Biochemist: The target is a DUF1616 domain-containing protein, and the site mixes an exposed strand bearing hydrophobic side chains with loops rich in charge. How does a binder cover the greasy part while satisfying polar groups that would otherwise face water?

The target sequence is: MGILNEDKKAEDYPTRAAVNDTISFYVTVGNHLKRDLSFQVQVKRGNKDTKLAPDVPTNGSLDFIVGNFTISNREDWISQKLNISFSQIGENQIIITELWQIKNNIPEFYTKLWVRLNITN

The starting minibinder, 85 residues long, is: ETYDIEVTPGEIVEIDLDPDADENNPSMIRVKIIDDEDDYAYVEIIVYYGGNTYPKTVKVPKNKKKTVSVSINGDDKIIIKVKVN

Structural biologist: We can compare each variant with the working design, the best one so far. All structures and outcomes here are computed predictions, with no laboratory measurement behind them.

Biochemist: Binder loop residue Asn24 rests against target Lys51, and its backbone hydrogen-bonds to Arg116. Does Asn24Thr make a better or a worse binder?

Structural biologist: A better one, by prediction, and it becomes the working design. Thr24 keeps the backbone bond and shifts to target Asp49 and Thr50. Binder Glu23 now meets target Lys51 and pairs backbones with Leu52, which binder Pro26 also touches. The branched threonine may settle the loop into a closer fit.

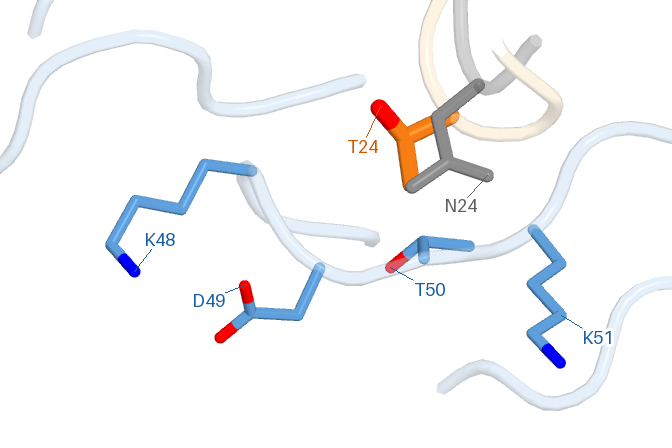
Asn24Thr near target Lys48, Asp49, Thr50 and Lys51, with the old side chain gray, the new one orange and target residues blue. Only one of the repeated predictions is pictured each time, with dashes for its possible hydrogen bonds; the text counts only contacts that most of the models share.

Biochemist: Binder Arg30 touches target Pro54 and forms a salt bridge with Asp55. Following Arg30Tyr, how does binding compare?

Structural biologist: It is predicted to be far worse, with no reliable placement of the binder. Tyrosine cannot supply a positive charge for the aspartate, which is the likely problem.

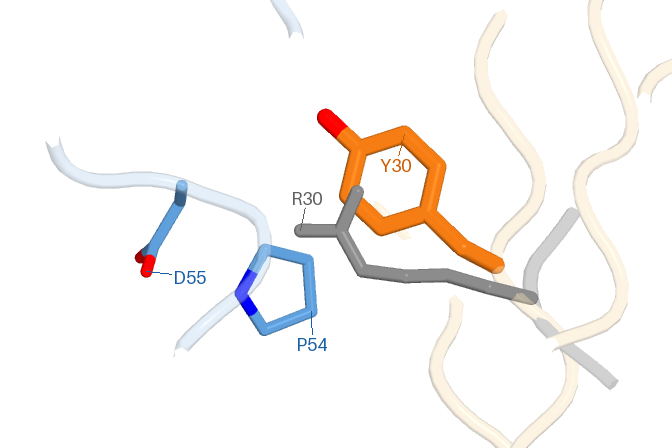
Arg30Tyr beside target Pro54 and Asp55.

Biochemist: Binder Asp35 contacts target Leu33 and pairs with Arg74, while binder Ser71 has no consistent partner. Is Asp35Tyr + Ser71Arg an improvement or a regression?

Structural biologist: Neither; it is modelled on par and is not kept. Tyr35 lies against target Leu33 and Lys34, and Arg71 bridges to target Glu11. One salt bridge may compensate for the other.

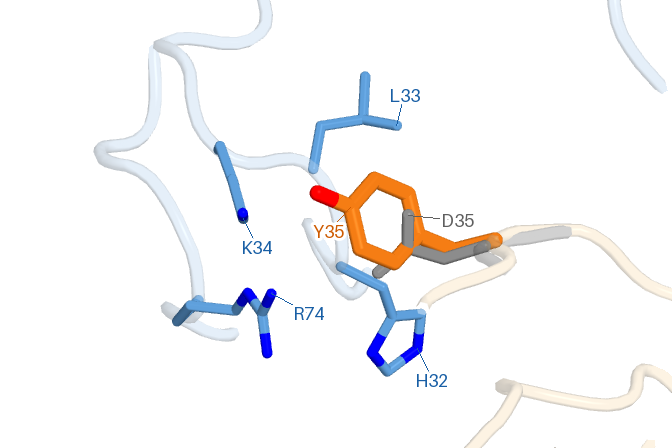
Asp35Tyr with target His32, Leu33, Lys34 and Arg74.

Biochemist: Binder Glu23 meets target Lys51 and Leu52, and binder Thr57 touches target His32. Does Glu23Asp + Thr57Lys give a better or a worse binder?

Structural biologist: Predicted binding stays comparable, so the working design stands. Asp23 forms a salt bridge with target Lys51, while Lys57 bridges to target Asp76 and hydrogen-bonds to His32. Such pairs may only repay the cost of shedding water.

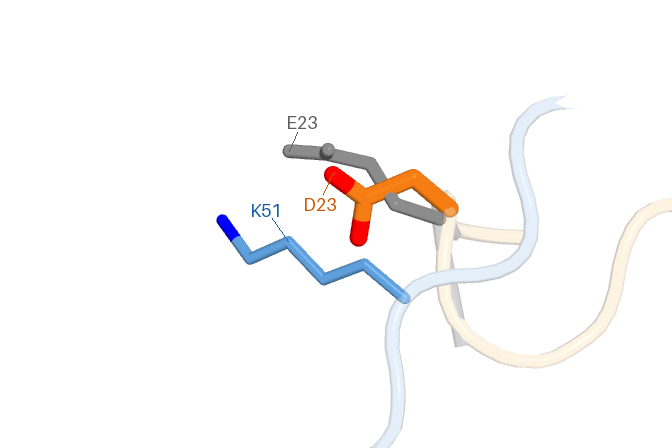
Glu23Asp beside target Lys51.

Biochemist: Binder Arg30 pairs with target Asp55, and binder Tyr40 grazes target Arg74. How does Arg30Gln + Tyr40Trp compare?

Structural biologist: It is expected to bind far worse. Neither new residue holds a lasting contact. The mutations are not separated here, but together with Arg30Tyr the result points toward the lost charge.

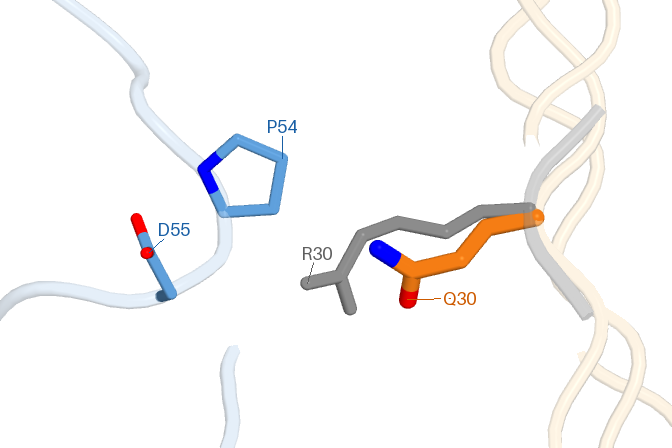
Arg30Gln near target Pro54 and Asp55.

Biochemist: On the binder's fourth strand, Tyr42 touches target His32, and Tyr48 lies against target Pro54 and Trp114. Is Tyr42Val + Tyr48Arg an improvement or a regression?

Structural biologist: A large predicted regression, leaving no trustworthy bound arrangement. Removing both rings probably costs close packing against the target's own rings, though neither mutation can be blamed alone.

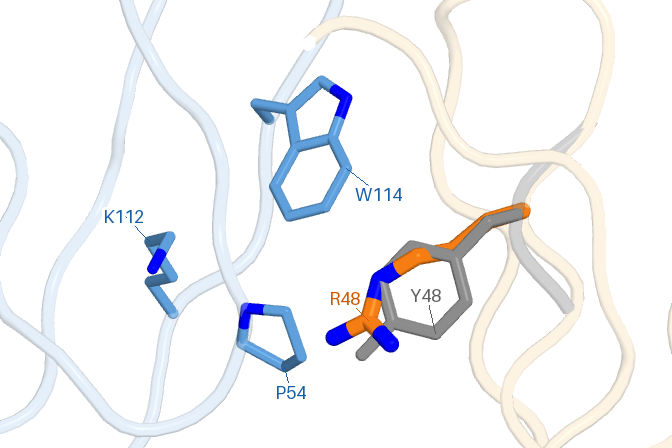
Tyr48Arg with target Pro54, Lys112 and Trp114.

Biochemist: Binder Asp35 bridges to target Arg74, and Gly51, in a binder loop, skims target Trp114, Val115 and Arg116. Is Asp35Gln + Gly51Ile a better or a worse binder?

Structural biologist: Much worse, as computed. Gln35 touches target His32 and Leu33 without the salt bridge, and binder Glu37 loses its bridge to target Lys34. Ile51 contacts target Arg116 and bonds to its backbone, but the loop may need a shape that glycine adopts more easily. Either mutation could contribute.

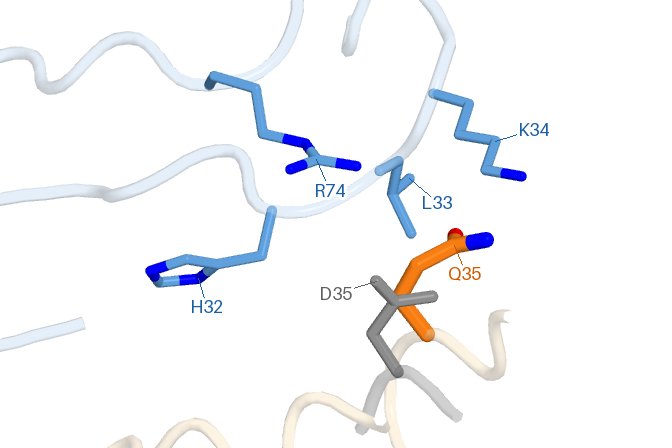
Asp35Gln among target His32, Leu33, Lys34 and Arg74.

Biochemist: Binder Tyr48 covers target Pro54 and Trp114. Binder Thr53 touches target Leu113 and Trp114, bonding to the latter's backbone through both backbone and side chain. How does Tyr48Ile + Thr53Tyr compare?

Structural biologist: Predicted binding is far worse, and the complex is too uncertain to read contacts from. Plausibly isoleucine cannot replace the ring, while tyrosine cannot put its hydroxyl where threonine does.

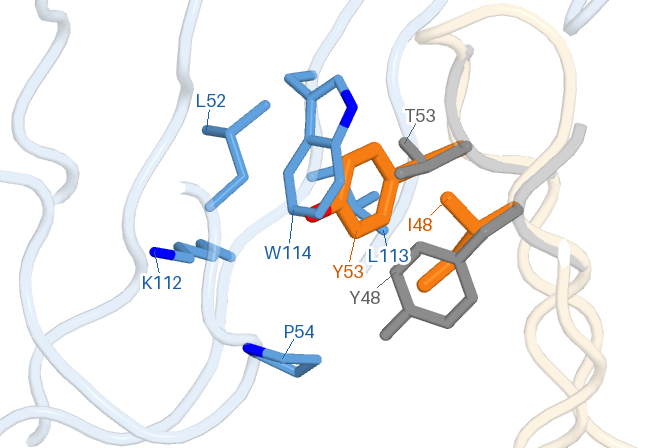
Thr53Tyr + Tyr48Ile laid onto the earlier design's pose, with target Leu52, Pro54, Lys112, Leu113 and Trp114.

Biochemist: Binder Tyr40 only brushes target Arg74. Is Tyr40Phe a step forward or back?

Structural biologist: Neither; it is modelled on par and is not adopted. Phe40 has no persistent contact, suggesting that the hydroxyl adds little in this design.

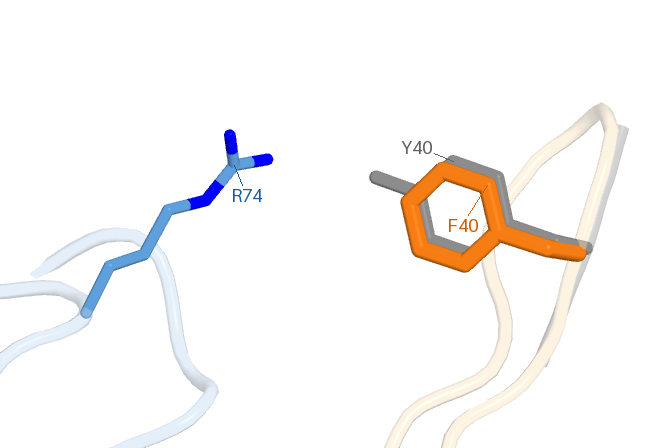
Tyr40Phe near target Arg74.

Biochemist: Binder Thr24 sits against target Asp49 and Thr50. Does Thr24Leu help or hurt?

Structural biologist: Expected binding is comparable, so threonine stays. Leu24 touches target Asp49 and Lys51 and keeps the backbone bond to Arg116. Threonine's hydroxyl and particular branching therefore seem unnecessary for its advantage over asparagine.

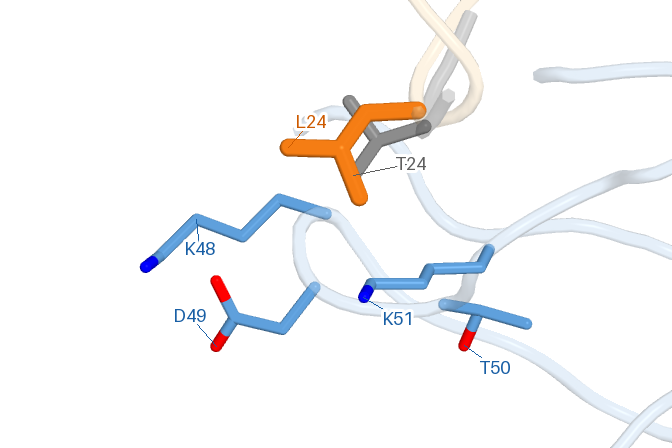
Thr24Leu with target Lys48, Asp49, Thr50 and Lys51.

Biochemist: Binder Tyr42 meets target His32, and Pro55, on the binder's fifth strand, meets target Leu113. Following Tyr42Phe + Pro55Ala, how does binding compare?

Structural biologist: It is predicted to be better, and both mutations join the working design. Phe42 touches target His32 and Arg74, Ala55 keeps target Leu113, and binder Ser71 reaches target Glu11. Replacing proline may relax the strand, and phenylalanine may be easier to bury, but the credit cannot be divided.

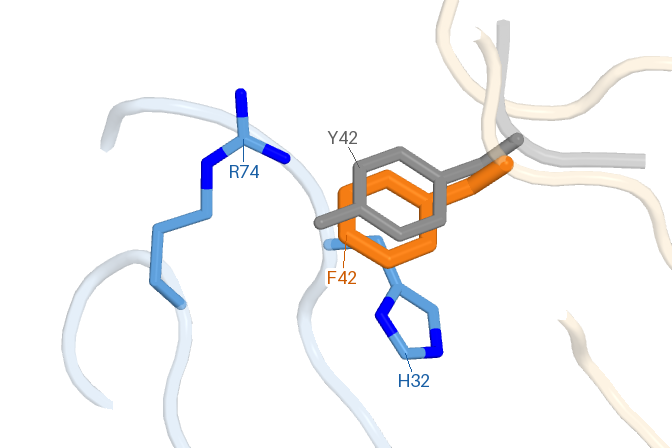
Tyr42Phe beside target His32 and Arg74.

Biochemist: Binder Gly51 makes only glancing contact with target Trp114 through Arg116. Is Gly51Tyr an improvement or a regression?

Structural biologist: A large computed regression. Tyr51 leans on target Arg116, but binder Thr24, Met28 and Ser71 lose target Thr50, Pro54 and Glu11, respectively. Bulk here seems to disturb how the binder sits, which also fits the variant containing Gly51Ile.

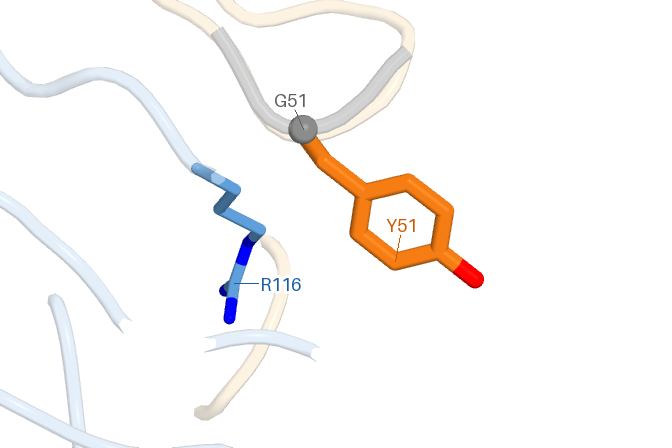
Gly51Tyr beside target Arg116.

Biochemist: Ile72, on the binder's sixth strand, hardly reaches target Glu11 and Asp12. Does Ile72Phe make a better or a worse binder?

Structural biologist: Neither, by prediction, so it is set aside. Phe72 gains a backbone bond with target Asp12, perhaps offset by lost packing of binder Arg30 and Phe42 against target Pro54 and Arg74.

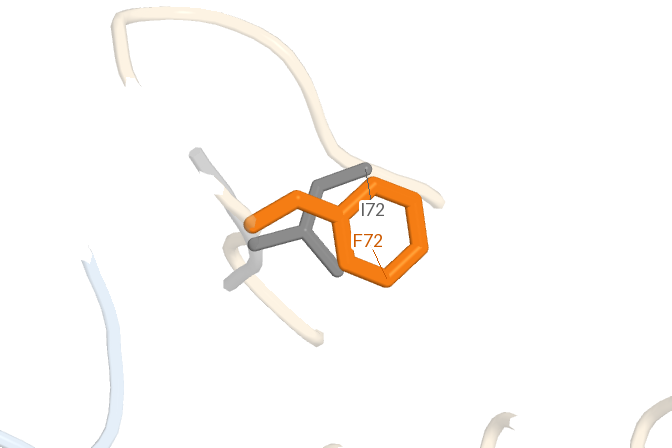
Ile72Phe, with no target residue close enough to be drawn.

Biochemist: Binder Glu23 bridges to target Lys51 and bonds to Leu52, while binder Thr53 pairs with target Trp114. How does Glu23Tyr + Thr53Ile compare?

Structural biologist: It is expected to bind far worse, and no dependable complex emerges. Isoleucine keeps threonine's branching but lacks its hydroxyl, and tyrosine removes the loop residue's charge. Either loss could matter.

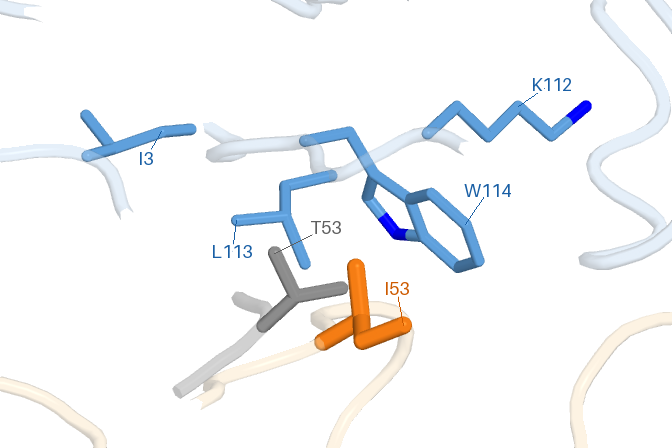
Thr53Ile with target Ile3, Lys112, Leu113 and Trp114.

Biochemist: Binder Ile72 still lies at the fringe of target Glu11 and Asp12. Is Ile72Met an improvement or a regression?

Structural biologist: A predicted improvement, and it is carried forward. Met72 pairs backbones with target Asp12. Phenylalanine makes that bond too, so it cannot explain the gain alone. Flexible methionine may allow it without sacrificing contacts elsewhere.

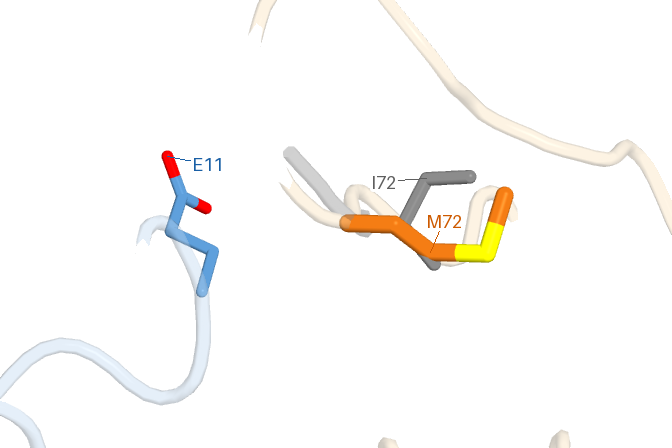
Ile72Met near target Glu11.

Biochemist: Binder Ala55 touches target Leu113. Does Ala55Leu give a better or a worse binder?

Structural biologist: A worse one, as modelled. Leu55 keeps target Leu113 and adds Met1, so the contacts do not explain the decline. The larger side chain may crowd the interface.

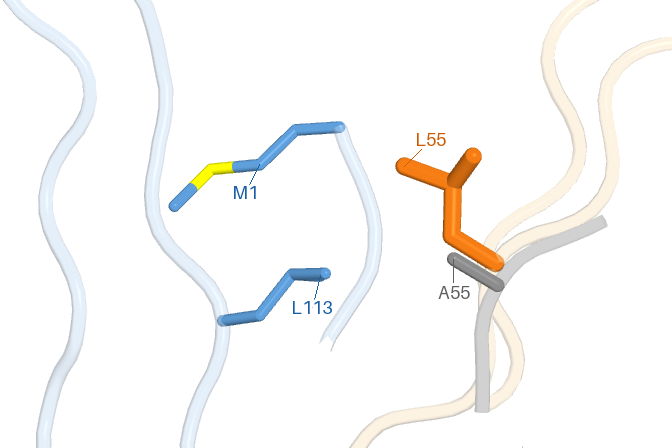
Ala55Leu beside target Met1 and Leu113.

Biochemist: Binder Ile46 rests on target Leu113, and binder Asn73 hydrogen-bonds to the backbone of target Asp12 and Tyr13. Following Ile46Glu + Asn73Lys, how does binding compare?

Structural biologist: It is computed to be far worse. Glu46 scarcely reaches target Thr111 and Leu113, and Lys73 trades those hydrogen bonds for contact with target Thr15. A charge beside leucine and the missing amide are both plausible costs.

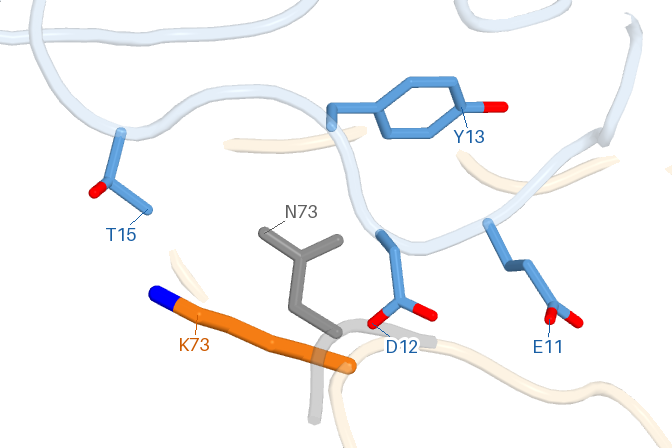
Asn73Lys with target Glu11, Asp12, Tyr13 and Thr15.

Biochemist: Binder Asn52 contacts target Tyr13 and Val115 and bonds to the backbone of Arg116, while binder Asn73 holds target Asp12 and Tyr13. Is Asn52Val + Asn73Gln a step forward or back?

Structural biologist: A large step back in predicted binding. Val52 retains the packing without the hydrogen bond. Gln73 merely grazes target Thr15, and binder Met72 and Gly74 lose their bonds to target Asp12. Amide reach may matter, although the two mutations remain entangled.

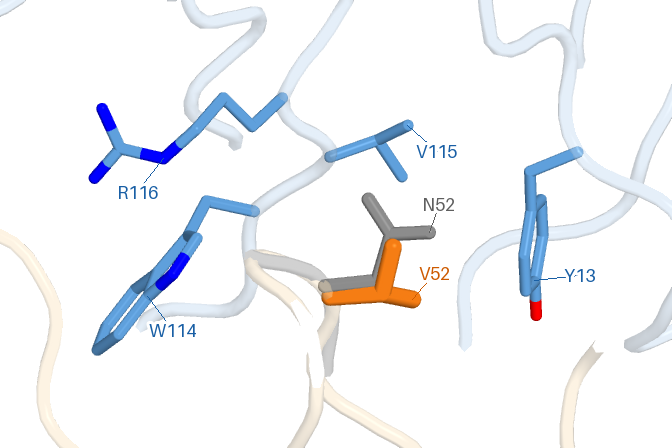
Asn52Val among target Tyr13, Trp114, Val115 and Arg116.

Biochemist: Binder loop residue Pro26 nestles against target Leu52 and Trp114. Does Pro26Trp make a better or a worse binder?

Structural biologist: A far worse one, by prediction. Trp26 touches target Pro54 and Trp114, but binder Glu23 loses its backbone bond to target Leu52, and binder Thr24 leaves target Asp49 and Thr50. The large ring probably displaces a loop that proline holds in shape.

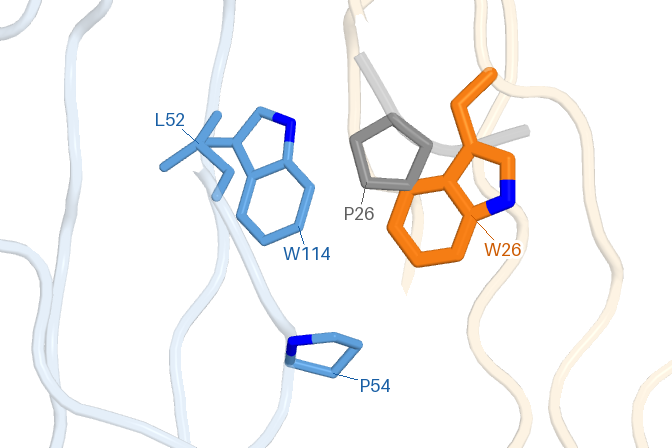
Pro26Trp with target Leu52, Pro54 and Trp114.

Biochemist: Which design comes out best overall?

Structural biologist: The one carrying Asn24Thr + Tyr42Phe + Pro55Ala + Ile72Met. It is predicted to bind far better than the start, with a confidently modelled interface.

Its sequence is: ETYDIEVTPGEIVEIDLDPDADETNPSMIRVKIIDDEDDYAFVEIIVYYGGNTYAKTVKVPKNKKKTVSVSMNGDDKIIIKVKVN

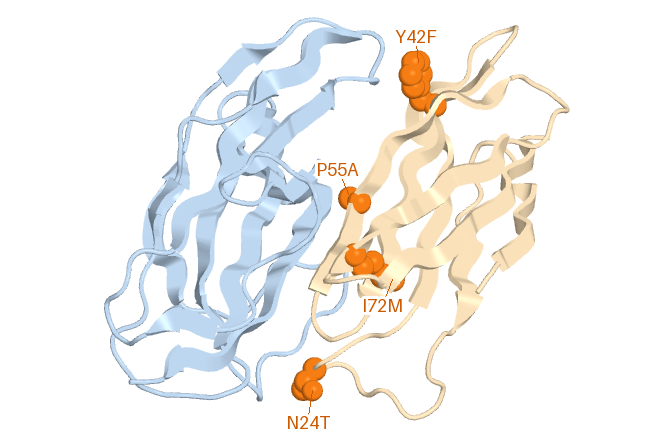
The whole final complex, with the target pale blue, the binder pale orange and side chains that differ from the start as orange spheres.

Biochemist: What does this target want from a binder?

Structural biologist: The predictions favor short polar side chains that bond to target backbone: binder Asn52 and Thr53 along target Trp114 to Arg116, and binder Asn73 at target Asp12 and Tyr13. Around them, they favor nonpolar packing from binder Ile46 and Tyr48 against target Leu113, Trp114 and Pro54. Evidence for these positions comes from paired mutations, so their individual importance is less certain.

Elsewhere on the binder, they favor positive Arg30 facing target Asp55, compact Pro26, threonine or leucine over asparagine at 24, methionine at 72, and Phe42 together with small Ala55. Acidic Asp35 and Glu37 complement target Lys34 and Arg74, though one comparable variant does without Asp35.

The predictions disfavor bulk at binder positions 26, 51 and 55, loss of the charge at 30, and variants that remove the side chains bonding to target backbone. An added contact or salt bridge does not reliably improve predicted binding, especially when existing contacts are lost with it.